Target, a RusA family crossover junction endodeoxyribonuclease from Eubacteriales: MEAKFTIPGRAIPKARPRVTRAGYAYTPRTTQQFEQLVRIAYKNQCGNFEFPKGAPLLMNIEFCFEPPKSWPKQKREKAIQRKKYPTARPDLDNLWKAVADALNGIAYNDDSQIVAVTCRKVYGEKYRSNVQIATLNY

Starting antibody Fv: VH: QVQLQQSGAELARPGASVKLSCKASGYTFTLYGMSWVKQRTGQGLEWIGENFPFTSNTYHNEKFRGKATLTADKSSSTAYVQLSSLTSEDSAVYFCARGGIVGAMDYWGQGTLVTVSA VL: DVLMTQTPLSLPVSLGDQASISCRSSQSDKNGDFLGYLEWYLQKPGQSPKLLIYKVSNRASGVPDRFSGSGSGTDFTLKISRVEAEDLGVYYCFQSDEESSTFGGGTKLEIK

This is the structural model for those sequences.
């Protein structure tokens, strides 16, 4: 079993809950909005498909970033050709966690079902995230 | 078609509580947030807060924290605002509005009039 | 919290006039990945508010092209190239941040 979809736009890392001056915990709204976008993208491209409860899953994600606009055109083109890689924040672990958490109760019952994750940050022409989820067949 | 159907007008006494409802149809309720907006007669719009039914995350205008409690029932596709400790300053029309991907309120309910009188 | 200042508070016009409404935010729109984008709403008499402009300059579905939004940073403008009777009402700007959202005080567009 397999699901593939593309999330448009810049990937936003999972942020820790913050606290207001009055002491109330909250999730930063940018984290909430990115996770909402992930759910909408999954629904539009994969429909109501849900992996079996308890099934071990593999998740593969490619996070595409636009090269900085301040870079010369030749440097930007080399980055798009995968001759340069994004080494600045955000960190990969926070990025895949945002995607995995967003899909709880949508693509699978719980992200604890994910037993293997492969992810990378790359440069590309447009911000996007390419996601594949599959059962471990055998 | 997206529709937001709000509950009927409320007449309440000072100190009471009232719970207003906003029933959503024509879209997947859990994929969008729901904002609540207050408007006193002849006055401007005030944003109360936004609740995201899927996560239960809630965002408040601090003026309304403790006054307004935002909740949702996913099974009935209905959002709620409960107004507590009512005073005459709570007399207003209350709107629900769906939040889009970037937070734009693209669909609005018809409004619910709350009248608080002794 | 974002503070929003709209000017003018009232804008009397004749039909066919060009109208311009200003909104100033206490906060830059540089958080524009998902938040901080300036929006405009119209409330006609006796009606619910209606989204006109999102992301500073994008017209919502069904909004005539005589409406245009512009601006950046903290200063934003809504223009109506030729005012029609259906354009009368109160216009609100709106902006969000990580914790909250804020409407401007409103600008009433009315006949001279």

The site centered on the target's helical stretch from R29 to K43, with nearby residues such as R10, I12, Y26 and I106. VH lay along Q32, Q36, R39 and I40, VL covered T30, F34 and L37, and both chains converged on R29. Antibody residues are marked VH or VL and numbered sequentially along each chain; unmarked residues are the target's. All structures and binding effects here were computed, and none were measured.

The first mutation was VH F52W, in CDR-H2, where the phenylalanine rested against Q32 and Q36. Predicted affinity decreased sharply. Tryptophan touched the same glutamines, so the contacts left the loss unexplained, though the larger ring may have fitted poorly.

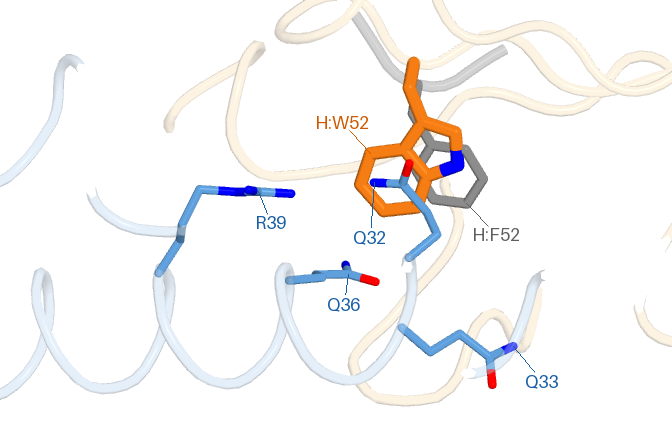
VH F52W beside target Q32, Q33, Q36 and R39, with the old side chain gray, the new one orange and target residues blue. Throughout, dashed lines are the polar contacts of just the one model drawn; a bond that most other predictions lack is treated as absent in the text.

VH Y32P replaced a CDR-H1 tyrosine that lay against I40. This design ranked far worse than the starting one, and its placement on the target was unreliable. Proline probably gave up the hydrophobic contact and may also have distorted the loop.

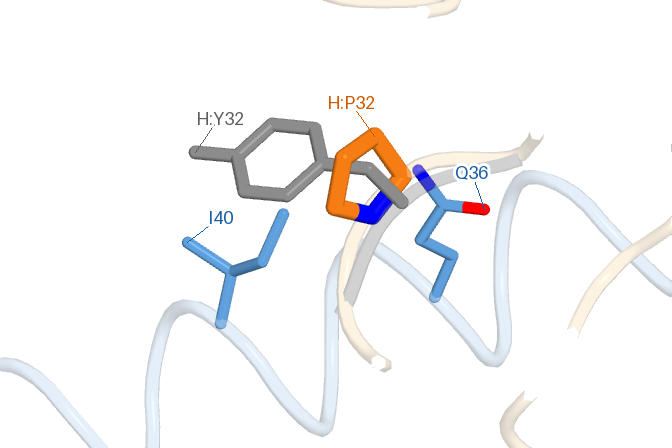
VH Y32P, laid onto the earlier design's pose, near target Q36 and I40.

In CDR-H2, VH E50 formed a salt bridge with R29. The mutation VH E50W was predicted to impair binding severely. No dependable binding arrangement emerged, plausibly because a bulky, neutral ring now stood where the arginine had found its countercharge.

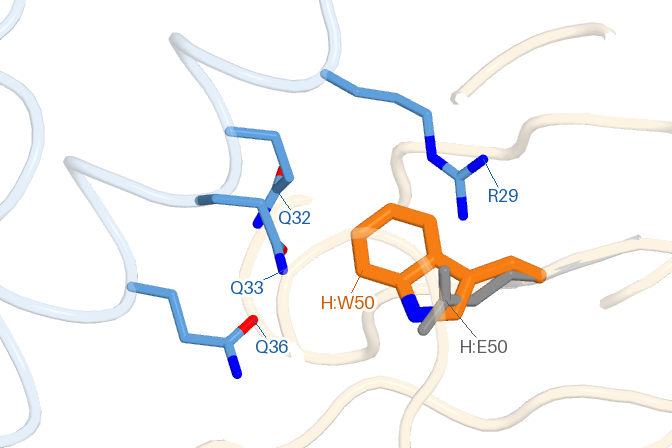
VH E50W, laid onto the earlier design's pose, near target R29, Q32, Q33 and Q36.

VH G33S added a small side chain to a CDR-H1 glycine that only grazed Q36. Predicted binding was improved, making this the best design so far. The backbones of VH S33 and VH G99 now hydrogen-bonded to Q36, while VH N57 traded its hydrogen bond to Q32 for packing. Since the new bonds came from the main chain, serine may have helped by settling the loops around Q36.

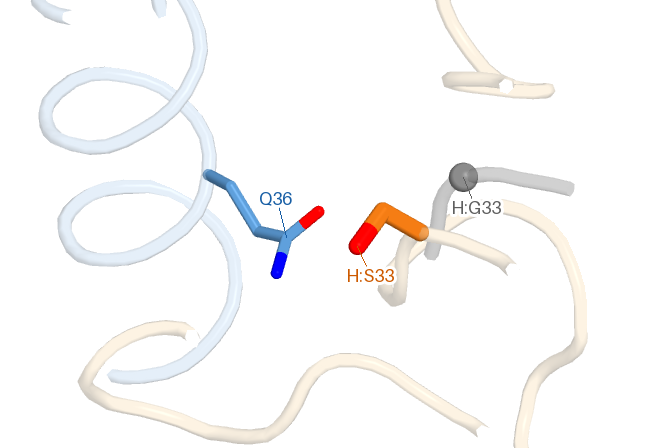
VH G33S beside target Q36.

With that serine kept, the next design combined VH T55K and VH N57K in CDR-H2. Both old residues touched Q32, and the threonine also hydrogen-bonded to it. The pair scored above the best design so far and was carried forward. VH K55 formed salt bridges with E35 and D101, while VH K57 stayed against Q32. Reaching those acids likely outweighed the nearby positive charge of K14, although neither mutation was tested alone.

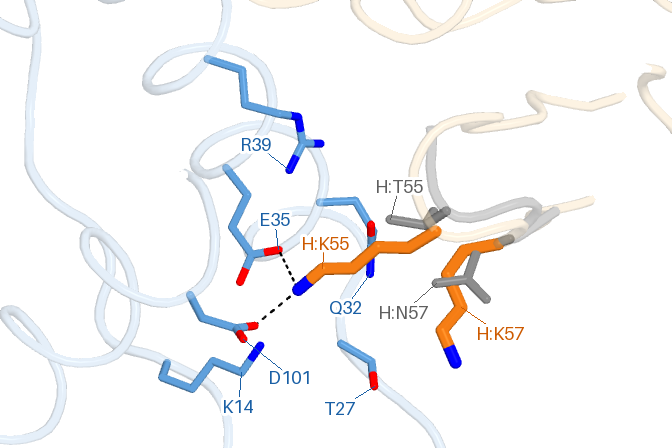
VH T55K and VH N57K among target K14, Q32, E35 and D101.

VH G100D in CDR-H3 was paired with VL E98D in CDR-L3. The glycine's backbone had hydrogen-bonded to Q36, and the glutamate had leaned on P28. Predicted binding was greatly reduced. VL D98 kept P28, formed a salt bridge with R18 and hydrogen-bonded to R29 and T30. However, VH D100 had no lasting contact, and VH G99 also lost its bond to Q36. Disruption around Q36 seemed the likelier cause, but this design could not separate the mutations.

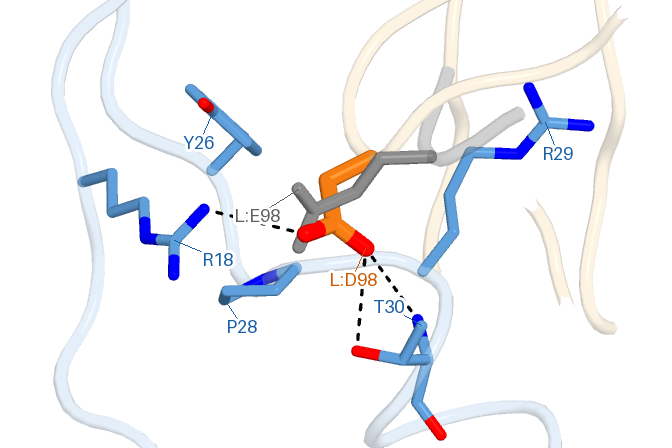
VL E98D beside target R18, P28, R29 and T30.

VH V102F enlarged a CDR-H3 valine that had no consistent contact with the target. Predicted affinity increased, and this became the best design so far. The ring reached P8, G9 and L37, although neighboring VH I101 lost touch with I40. Phenylalanine probably covered a nonpolar patch that valine was too short to reach.

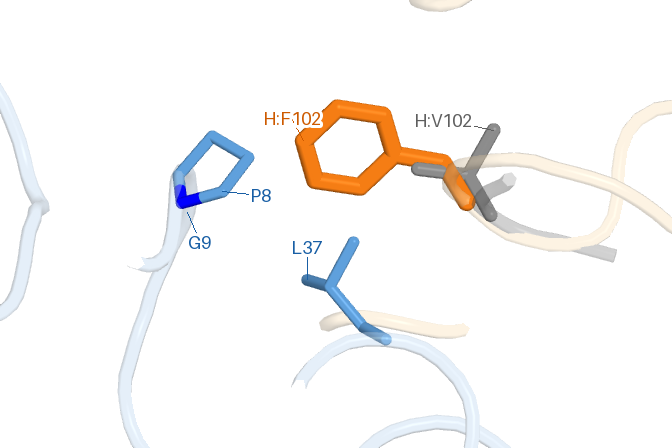
VH V102F beside target P8, G9 and L37.

The next design carried VH Y59S and VL L35P. The CDR-H2 tyrosine had spread across Y26, P28, R29 and Q32 and hydrogen-bonded to the T27 backbone; the CDR-L1 leucine had touched R29 and T30. It ranked worse than the best design so far. Serine retained only R29, and proline made no regular contact. Either loss of packing could have been responsible, and new polar links from VL S96 to R29 and VL E98 to R18 evidently did not compensate.

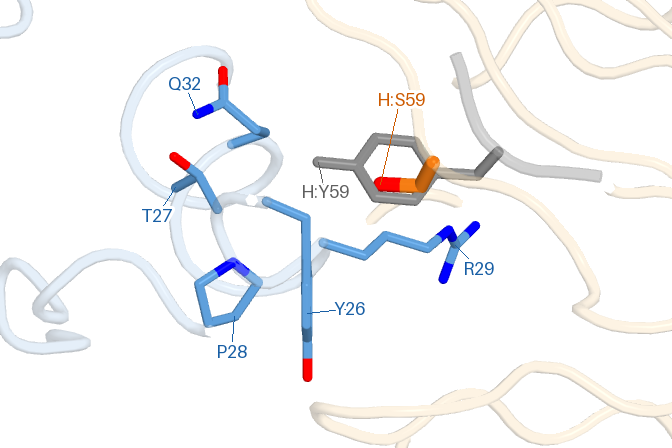
VH Y59S near target Y26, T27, P28, R29 and Q32.

VL L35N changed that same leucine over R29 and T30, together with VL D97L in CDR-L3, where the aspartate's backbone had hydrogen-bonded to R29. Predicted binding was essentially unchanged, and neither mutation was kept. Asparagine still touched T30, the new leucine only brushed R29, and VH F52 gained contact with R29. Both positions appeared tolerant, unless opposing effects canceled.

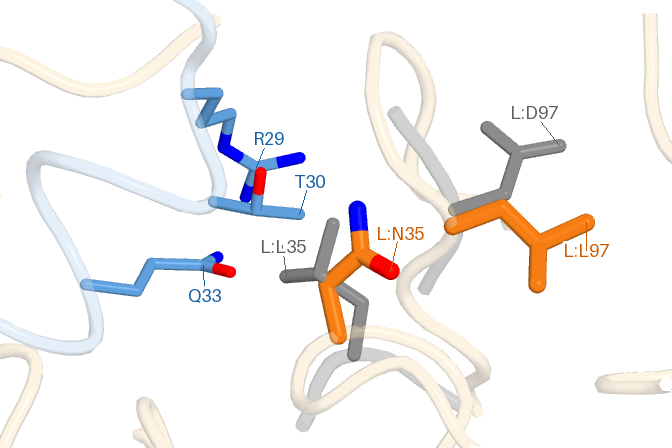
VL L35N and VL D97L near target R29, T30 and Q33.

VH F54E replaced a CDR-H2 ring lying against R39 and I106, while VH G103T altered a CDR-H3 glycine in faint contact with Q33. The design scored far below the best so far. Glutamate touched R39 without forming a salt bridge and lost I106, and threonine found no stable partner. The VH K55 bridge to D101 also disappeared, as did the bonds from VH G99 and VH G100 to Q36. Lost hydrophobic cover, a disturbed CDR-H3, or both could have accounted for this.

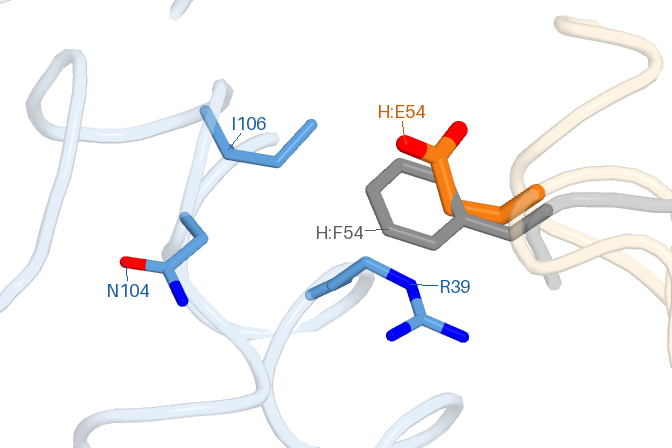
VH F54E near target R39, N104 and I106.

VH Y59I, made alone, revisited the tyrosine that spanned Y26 to R29 and touched Q32. It was predicted to impair binding. Isoleucine kept R29 and Q32 but lost Y26, P28 and the hydrogen bond to T27. As with serine, the VL links to R29 and R18 appeared without rescuing the design. This suggested that the position needed tyrosine's reach, and perhaps its hydroxyl, beyond simple hydrophobicity.

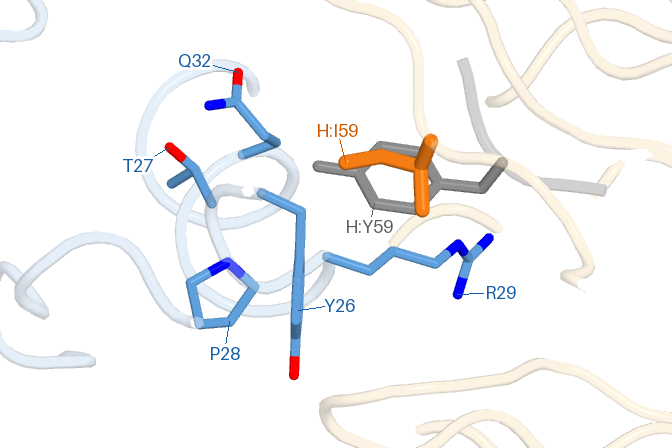
VH Y59I near target Y26, T27, P28, R29 and Q32.

VH K55Y and VL L35W put aromatic rings in place of the lysine bridging E35 and D101 and the leucine over R29 and T30. Predicted affinity decreased. Tyrosine touched Q32 and hydrogen-bonded to E35, while tryptophan retained only T30. Backbone bonds from VH G100 to Q36 and VL D97 to R29 were also lost. Giving up the salt bridges was a plausible cause, though the bulky tryptophan may have contributed.

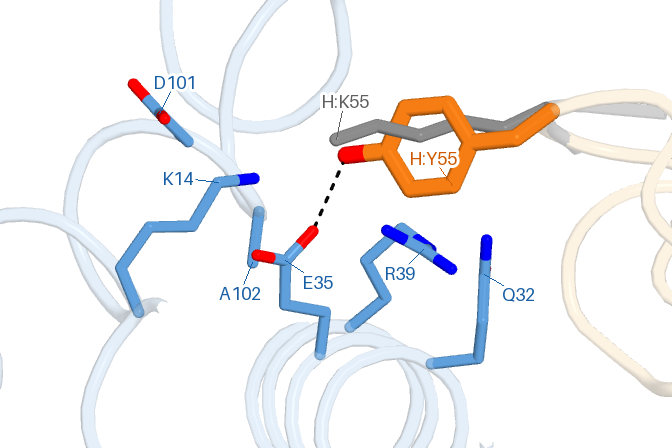
VH K55Y near target K14, Q32, E35 and D101.

In CDR-L3, VL S101L replaced a serine that hydrogen-bonded to R29. This ranked about level with the best design so far and was not retained. Leucine lay against R29 instead, and VH F52 took up contact with the arginine as framework VH W47 lost it. With so many other partners, R29 could apparently spare this hydrogen bond.

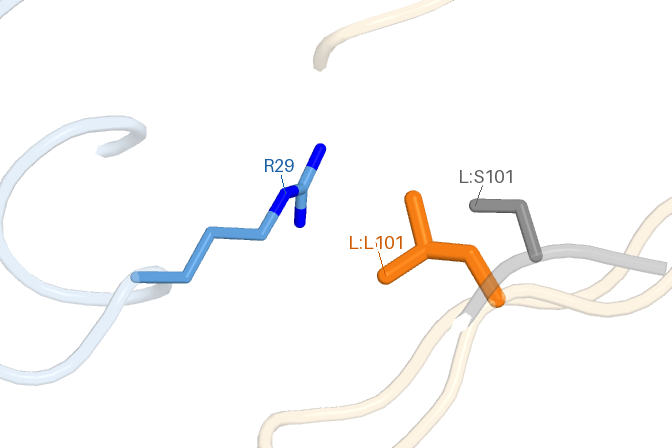
VL S101L beside target R29.

VH G100D was then made by itself, at the glycine whose backbone bonded to Q36. Predicted binding was strongly reduced, so this mutation could suffice to explain the earlier loss alongside VL E98D. This time the backbone bond survived, but VH F102 lost L37 and VL E98 lost its packing against R29. Those changes were modest for so large a drop; the loop may have needed glycine's flexibility or had no room for a charged side chain.

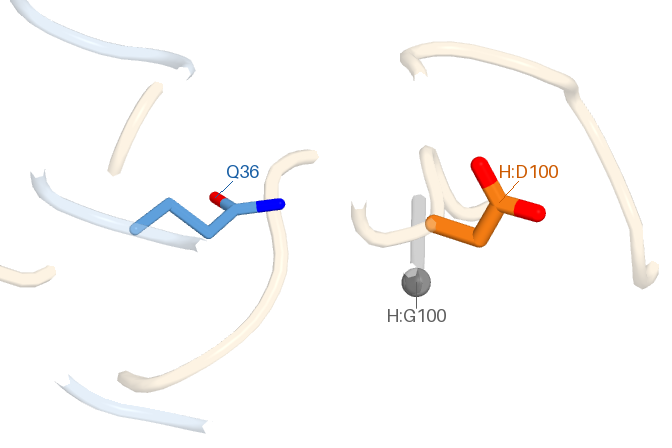
VH G100D beside target Q36.

VL F34G removed a CDR-L1 ring that contacted I12, Q33, F34 and L37. The design scored about the same as the best so far and was not adopted. Glycine only skimmed I12 and T30, while the VL G32 backbone gained a hydrogen bond to R10. That bond may have offset the loss, or the ring may have contributed less than its contacts suggested.

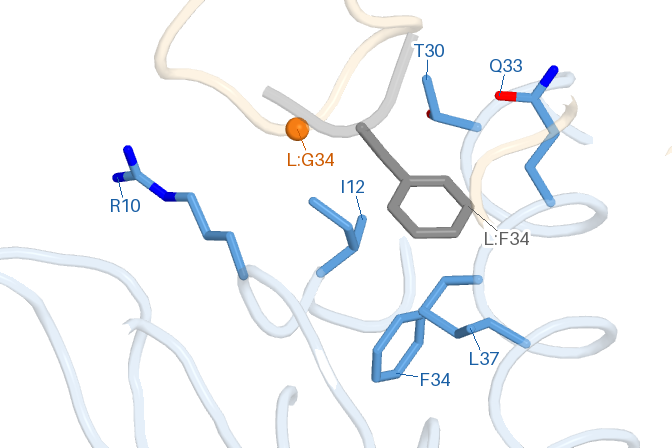
VL F34G near target R10, I12, T30, Q33, F34 and L37.

The best design overall carried VH G33S, T55K, N57K and V102F, with VL unchanged. It ranked far better than the start in predicted binding, and its interface was modeled with confidence.

Final sequences: VH: QVQLQQSGAELARPGASVKLSCKASGYTFTLYSMSWVKQRTGQGLEWIGENFPFKSKTYHNEKFRGKATLTADKSSSTAYVQLSSLTSEDSAVYFCARGGIFGAMDYWGQGTLVTVSA VL: DVLMTQTPLSLPVSLGDQASISCRSSQSDKNGDFLGYLEWYLQKPGQSPKLLIYKVSNRASGVPDRFSGSGSGTDFTLKISRVEAEDLGVYYCFQSDEESSTFGGGTKLEIK

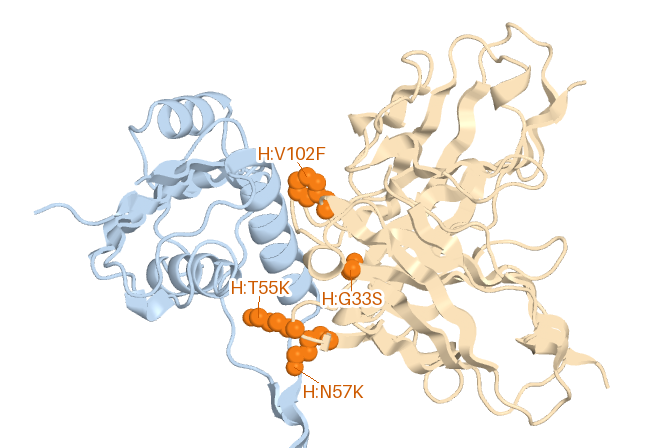
The final complex, with the target pale blue, the antibody pale orange and side chains that differ from the start as orange spheres.

The predictions favored an interface carried mainly by VH. On the polar side, they favored an acid at VH 50 facing R29, and lysines at VH 55 and 57, the former reaching E35 and D101. Around Q36 they favored small residues, serine at VH 33 and glycine at VH 100, within a set of backbone hydrogen bonds. Aromatic rings suited VH Y32 over I40, VH F52 over Q32 and Q36, VH Y59 along Y26 to R29, and VH F102 on P8, G9 and L37. VH F54 over I106 probably belonged with them, though it was never changed alone.

The changes to avoid, by these predictions, were tryptophan at VH 50 or 52, proline at VH 32, aspartate at VH 100 and smaller side chains at VH 59. VL 34, 35, 97 and 101 tolerated some substitutions, but none of those was predicted to improve binding.